# Designing a minibinder against an acyl-CoA thioesterase

The starting design is a 90-residue minibinder with no reliably predicted position on its target, an acyl-CoA thioesterase from Bacteroidota. All structures here are computed, and each effect comes from comparing predicted interfaces rather than from measurement.

Target: MKIGANNMRHLSTKMCMTRDIGVHGNLFGGSLISWLDEVAATWSCDLCRNPNMVTVKINEMVFQRPVKVGNQVSIYGKVKDVGNSSITLYIEAKTKNFYSGEEELVCSTIFIFVRIGDNGKATNINPDVKENLMTLI

Starting binder: DDEFEKELEKAKKLNDKLKKKFNDDDDPNYKELSKEMIELVKAAGSLGDLLSSDDGSVKMKLTIEFSDDESSPKFYAPIELEFDEDEEEQ

Each trial mutates the incumbent, the best design so far, and is judged against it. Residues belong to the binder unless marked as the target's.

## Trial 1

Problem: What is the predicted verdict on D54E+V58L+M60D: a help, a hindrance, or neither?

Solution: A hindrance. The mutations lengthen a loop acid, enlarge a first-strand hydrophobe and put a charge in that strand. Neither design docks reliably, so contacts cannot explain the decline.

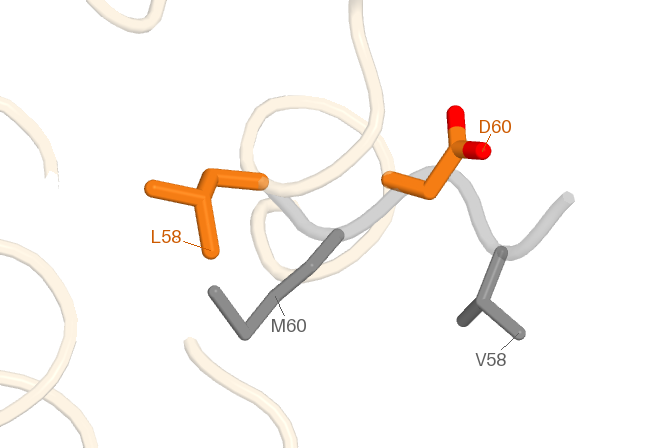
M60D and V58L, with the old binder laid onto the new pose, show old side chains in gray and new in orange; target residues, blue in close-ups, are too distant to draw. Here and below, any dashes link polar atoms that lie close in one sampled model; a bond that most other predictions lack is treated as absent in the text.

## Trial 2

Problem: Is the binder predicted to bind better with G45D+E87D+E89Q?

Solution: No, worse. Helix 2 gains an acid in place of glycine, while the tail changes conservatively. Placement stays uncertain, leaving the cause unclear.

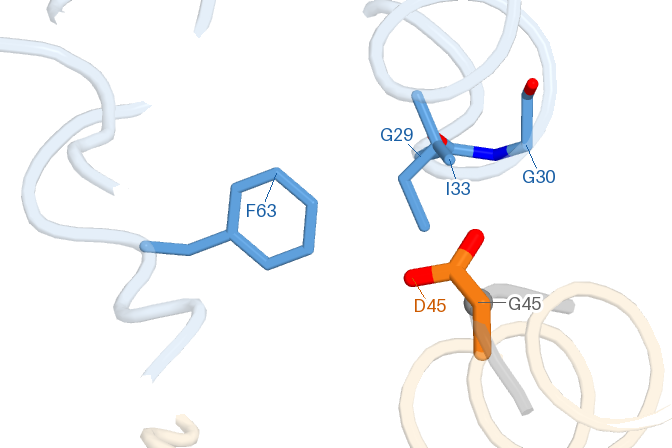
G45D with target Gly29, Gly30, Ile33 and Phe63.

## Trial 3

Problem: Does S34I+V41I+E88Y make this a better binder in the model?

Solution: No, a worse one. Extra hydrophobic bulk on helix 2 and an aromatic in the tail produce no dependable pose to interpret.

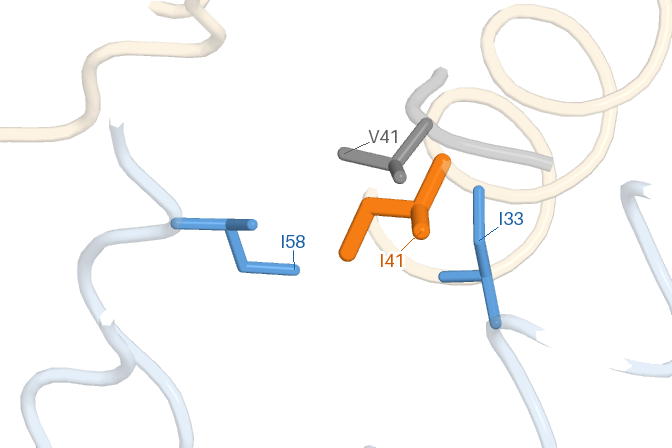
V41I with target Ile33 and Ile58.

## Trial 4

Problem: Would E87Y+E89Q+Q90L be expected to mature affinity?

Solution: No, predicted affinity stays about flat. The tail becomes less acidic and more hydrophobic, but the binder remains unsettled.

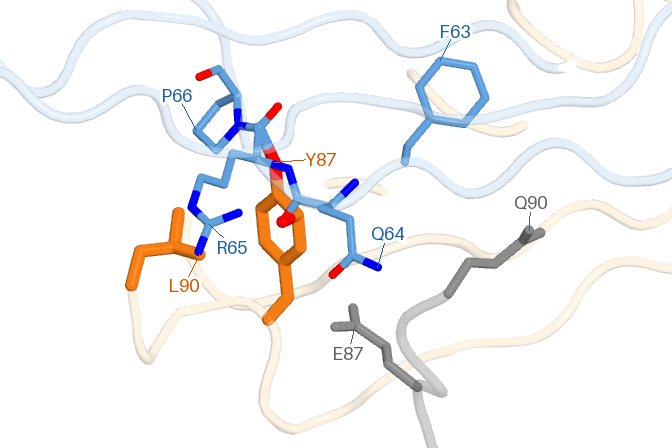
E87Y and Q90L, with the old binder laid onto the new pose, beside target residues Phe63 to Pro66.

## Trial 5

Problem: Is D54E+V58Y+T63D likely to strengthen binding?

Solution: Yes, it is predicted to, and a credible pose appears. Tyr58, in the strand, rests against target Phe63. In the flanking loops, Glu54 makes a backbone hydrogen bond to target Asn26, and Asp63 grazes target Lys57 to Glu60. Aromatic packing may be the anchor, though no mutation is isolated. This becomes the incumbent.

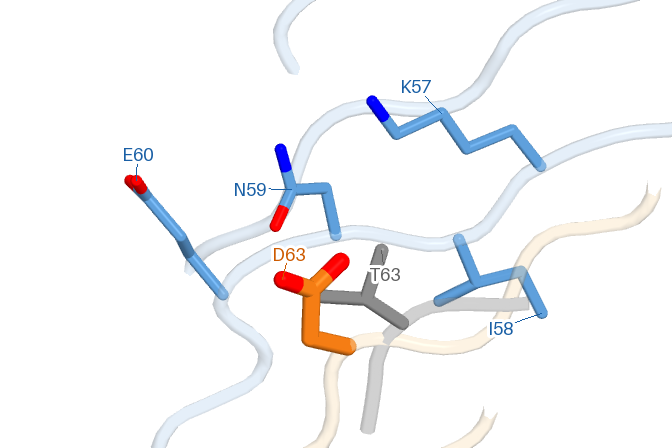
T63D with target Lys57, Ile58, Asn59 and Glu60.

## Trial 6

Problem: In the model, is D1M+S46D+S57F a help, a hindrance, or neither?

Solution: Neither, really. Asp46 in helix 2 keeps serine's packing on target Phe28 and adds a hydrogen bond to the target Gly30 backbone. Loop residue Phe57 packs against target Gln64, which serine only brushed, and position 1 still has no lasting contact. The incumbent stays.

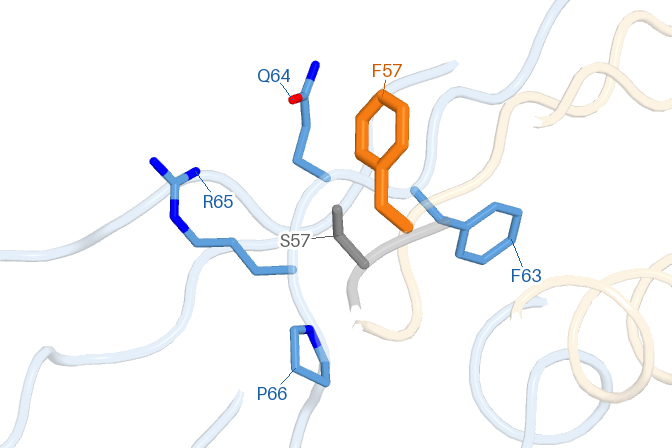
S57F with target Phe63, Gln64, Arg65 and Pro66.

## Trial 7

Problem: Does the modelled binder bind better with E7L+D49T+L62V?

Solution: Yes, better. In helix 2, Asp49's backbone hydrogen bond to target His24 gives way to Thr49 packing on target Phe28 and hydrogen-bonding to the target Gly29 backbone. Threonine's methyl and hydroxyl plausibly suit that pairing. Nearby, Ser46 bonds to target Gly30 and Leu50 reaches target Phe28.

Leu7 makes no steady contact, and Val62 loses leucine's backbone bond to target Glu60 and packing on target Met61. All three mutations carry forward.

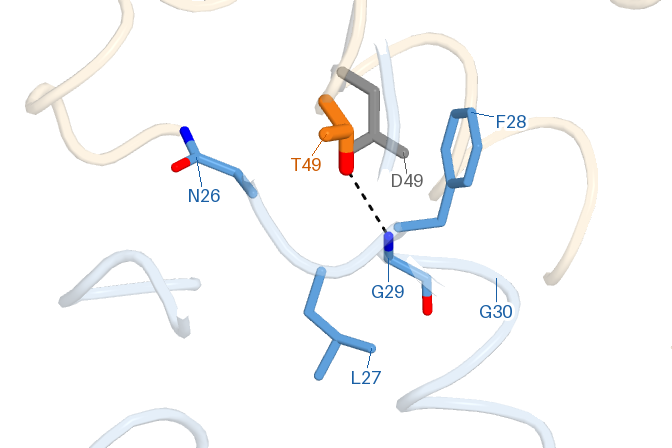
D49T with target Asn26, Phe28, Gly29 and Gly30.

## Trial 8

Problem: Is K42I+S57F+K61D predicted to make a better binder?

Solution: No, a worse one. Lys42 in helix 2 lies across target Gly30, Ile33 and Ser34, whereas the shorter isoleucine reaches only Gly30. Glu65 also loses its salt bridge to target Lys57. These losses may outweigh Phe57's new packing on target Val62 and Asp61's on target Asn59.

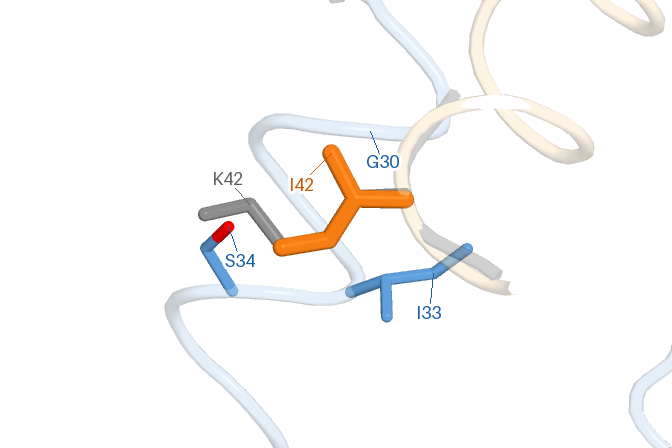
K42I with target Gly30, Ile33 and Ser34.

## Trial 9

Problem: Would the model count K42Y+S46I+L50D as affinity-maturing?

Solution: No, predicted affinity erodes sharply, and the pose becomes unreliable. All three sites are contacts on helix 2. Isoleucine cannot supply Ser46's side-chain hydrogen bond, and aspartate puts charge where Leu50 meets hydrophobic target Val23 and Phe28. Either could hurt, as could replacing Lys42 with a ring.

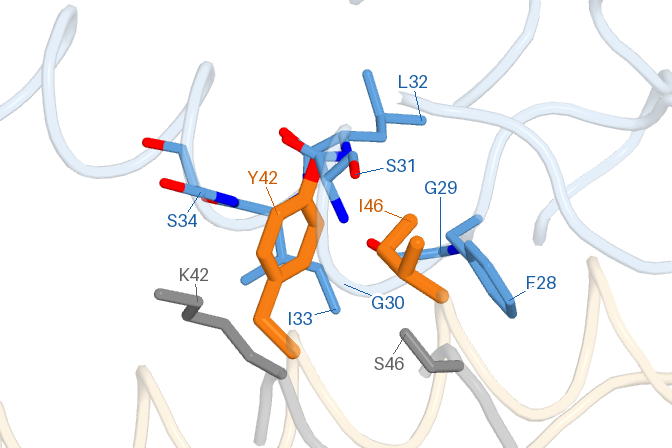
K42Y and S46I, laid onto the earlier pose, with target residues Phe28 to Ser34.

## Trial 10

Problem: Is K31L+S52L+M60W likely to strengthen binding?

Solution: No, it is predicted to weaken it greatly, leaving no trustworthy pose. In the incumbent, Lys31 touches target Ile116 and Ser52 has a backbone bond to target His24. Met60 pairs backbones with target Met61 and packs against it and target Phe63, a space that rigid tryptophan may overfill.

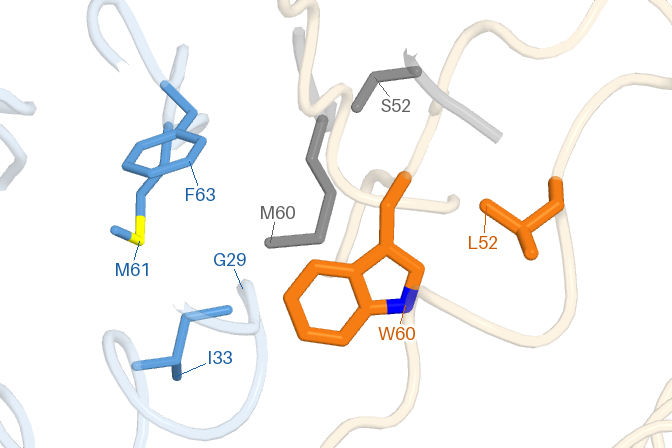
M60W and S52L with target Gly29, Ile33, Met61 and Phe63.

## Trial 11

Problem: What is the computed verdict on I38L+S46N+T49D+E54D: help, hindrance, or neither?

Solution: A hindrance. Asn46 and Asp49 preserve the contacts with target Phe28, Gly29 and Gly30. However, Leu38 in helix 2 loses isoleucine's contact with target Ile58, the shorter Asp54 stops packing on target His24, and Leu50 leaves target Phe28. Looser packing may be responsible, despite some gains elsewhere.

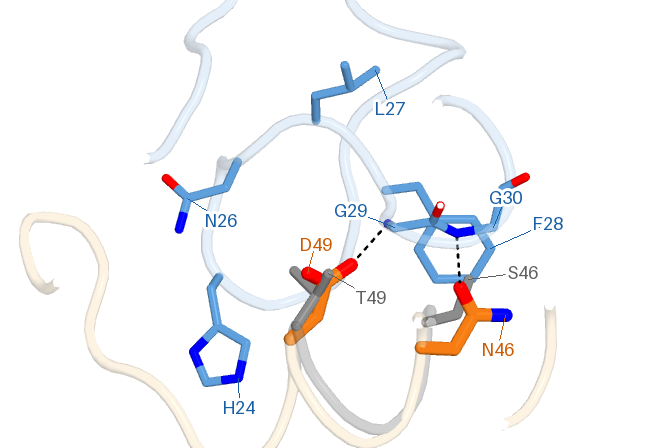
T49D and S46N with target His24, Phe28, Gly29 and Gly30.

## Trial 12

Problem: Is binding predicted to be better with Y30D+L50I+E54L?

Solution: No, far worse, with no dependable docking. The mutations alter Tyr30, backbone-bonded to target Gly120, Leu50, against target Val23 and Phe28, and Glu54, beside target His24 and Asn26. Disturbing both ends of helix 2 may be too much, but the culprit is unresolved.

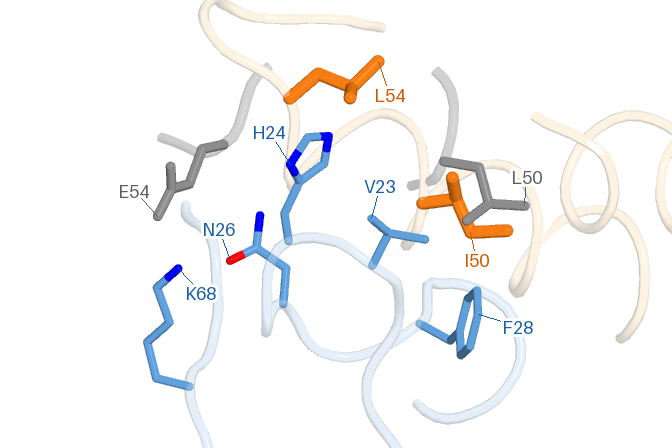
L50I and E54L, laid onto the earlier pose, with target Val23, His24, Asn26 and Phe28.

## Trial 13

Problem: Does Y30I+S57F+K59R+D68Y make a better binder in the model?

Solution: Yes, a far better one. Loop residue Asp68 only skims target Ala122, but Tyr68 packs on target Val56, Val114 and Ala122, a hydrophobic patch that should prefer a ring to a charge. Ile30 trades the backbone bond to target Gly120 for packing on target Ile116. Arg59 keeps lysine's contact with target Val62 and adds a salt bridge to target Glu60. Phe57 extends from target Gln64 onto Val62.

The credit is shared, and all four mutations enter the incumbent.

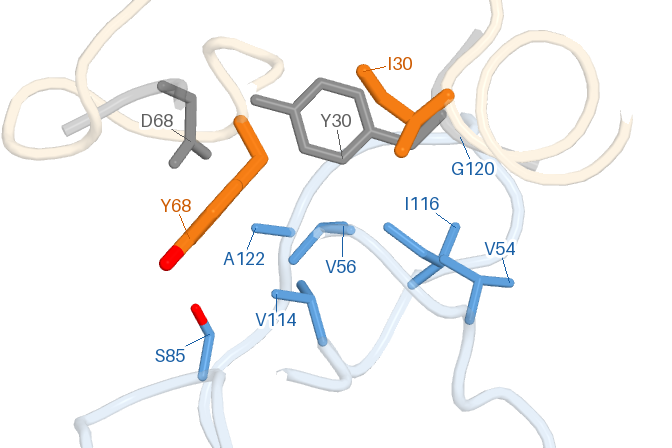
Y30I and D68Y with target Val56, Val114, Ile116 and Ala122.

## Trial 14

Problem: Would S46D+R59E+F66L be expected to mature affinity?

Solution: No, predicted affinity erodes. Glu59 loses the salt bridge and sets an acid near target Glu60, a plausible cause. Asp46 keeps serine's contacts, and loop residue Leu66 retains packing on target Val56 while adding a backbone bond there.

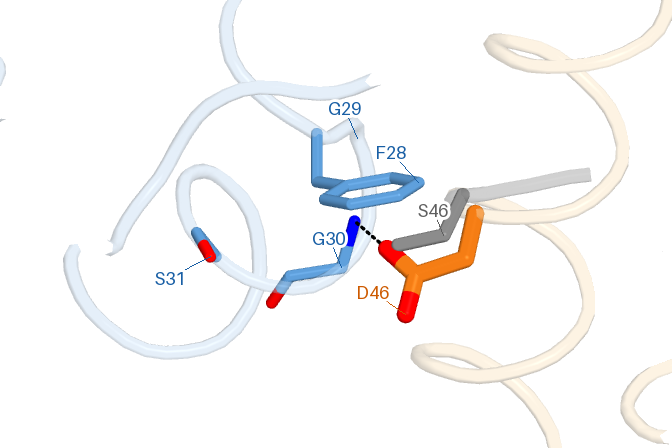
S46D with target Phe28, Gly29, Gly30 and Ser31.

## Trial 15

Problem: Is S46H+E54R+D63S+F66L likely to strengthen binding?

Solution: No, the model has it much weaker. Arg59 loses its bridge to target Glu60, and Arg54, like the glutamate it replaces, is marginal in this pose. Yet His46 adds packing on target Gly30, while Ser63 and Leu66 bond to the backbone of target Glu60 and Val56, respectively. The contacts hardly explain so large a drop.

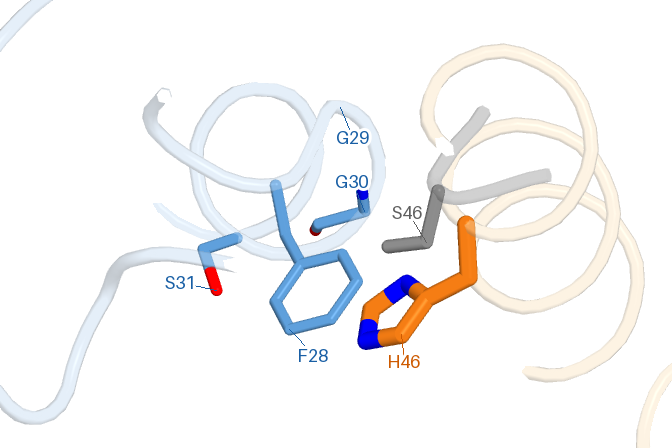
S46H with target Phe28, Gly29, Gly30 and Ser31.

## Trial 16

Problem: Is V41K+S46R+Y58D+V62R a predicted help, hindrance, or neither?

Solution: A severe hindrance, and docking turns uncertain. Every mutation introduces charge. Val41 normally nestles against target Ile33 and Ile58, Ser46 against target Phe28, and Tyr58 against target Phe63, while Val62 is peripheral. Burying charges on those nonpolar surfaces is probably costly.

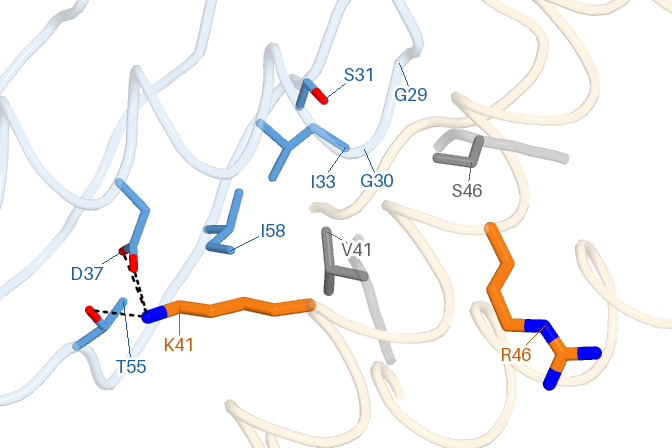
V41K and S46R with target Gly30, Ile33, Asp37 and Ile58.

## Trial 17

Problem: Does the modelled binder bind better with E3Y+K42L+G45T?

Solution: No, much worse, and it no longer has a reliable position. Glu3 in helix 1 had touched target Val23. Leucine lacks Lys42's reach, and threonine adds bulk where Gly45 passes close to target Gly29, Gly30 and Ile33, perhaps pushing helix 2 away.

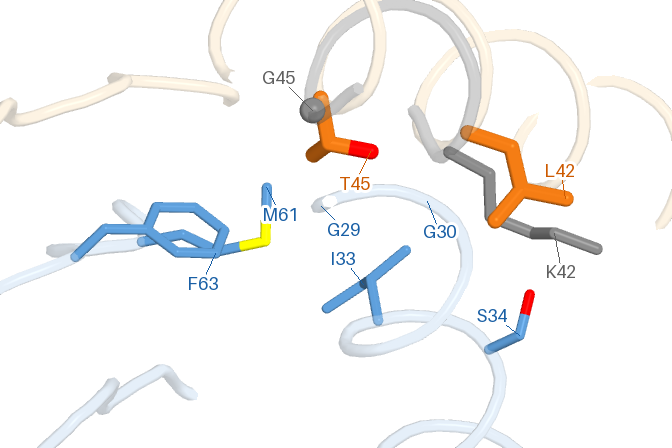
K42L and G45T with target Gly29, Gly30, Ile33 and Ser34.

## Trial 18

Problem: Is S46N+F57S+Y58F+V62L predicted to make a better binder?

Solution: No, a far worse one. Asn46 and Phe58 keep their predecessors' contacts, and Leu62 packs more closely on target Ile58. Ser57 loses the packing on target Val62, which may matter but does not obviously account for the whole decline.

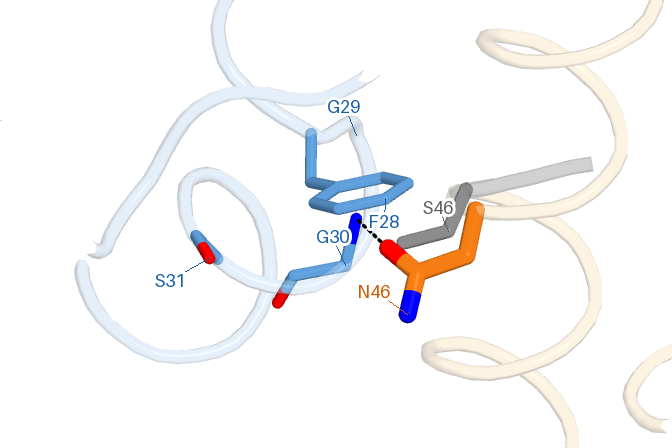
S46N with target Phe28, Gly29, Gly30 and Ser31.

## Trial 19

Problem: Would the model count K42V+S46N+F57S+Y68I as affinity-maturing?

Solution: No, predicted affinity falls steeply. Ile68 still meets tyrosine's partners, and Asn46 serine's. Val42 falls short of target Ile33 and Ser34, echoing trial 8, and Ser57 again loses target Val62. The lost packing offers a likely explanation.

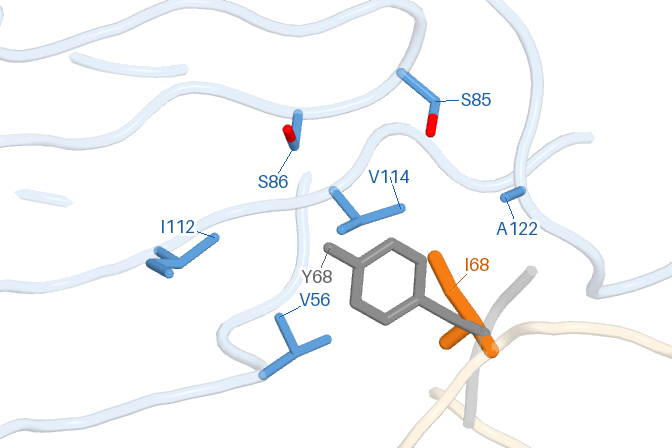
Y68I with target Val56, Ile112, Val114 and Ala122.

## What this target wants

The best design comes from trial 13. It carries E7L+Y30I+D49T+D54E+S57F+V58Y+K59R+L62V+T63D+D68Y, has a confidently modelled interface, and is predicted to bind far better than the start.

Final binder: DDEFEKLLEKAKKLNDKLKKKFNDDDDPNIKELSKEMIELVKAAGSLGTLLSSEDGFYRMKVDIEFSYDESSPKFYAPIELEFDEDEEEQ

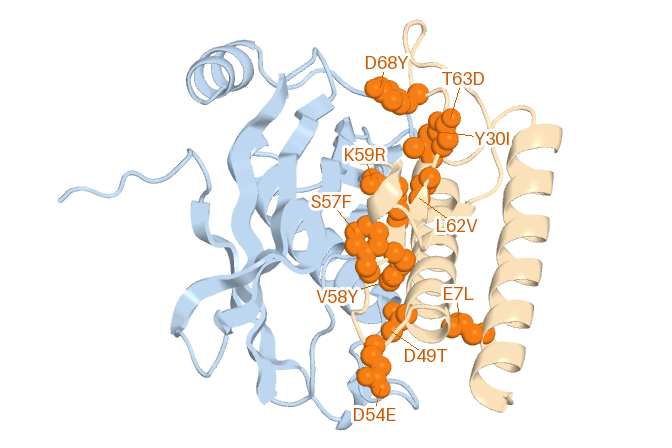
The final complex, with the target pale blue, the binder pale orange and side chains that differ from the start as orange spheres.

Because mutations always come in groups, preferences at single positions are inferences. Along helix 2, the predictions favor hydrophobic Ile30 against target Ile116, with Ile38 and Val41 against target Ile58. They favor a long lysine at 42 and glycine at 45. Around target Phe28, they favor Leu50 alongside small hydroxyl side chains at 46 and 49, which bond to the backbone of target Gly30 and Gly29.

The binder's strand pairs with the target backbone through Tyr58 and Met60, both packing on target Phe63. Here the predictions favor an aromatic at 57 over target Val62, and arginine at 59 opposite target Glu60. Beyond the strand, Glu65 bridges to target Lys57, and a large ring at 68 covers target Val56, Val114 and Ala122.

The predictions argue against charge at 41, 50 or 58, an acid at 59, shorter side chains at 42 or 57, and added bulk at 45 or 60.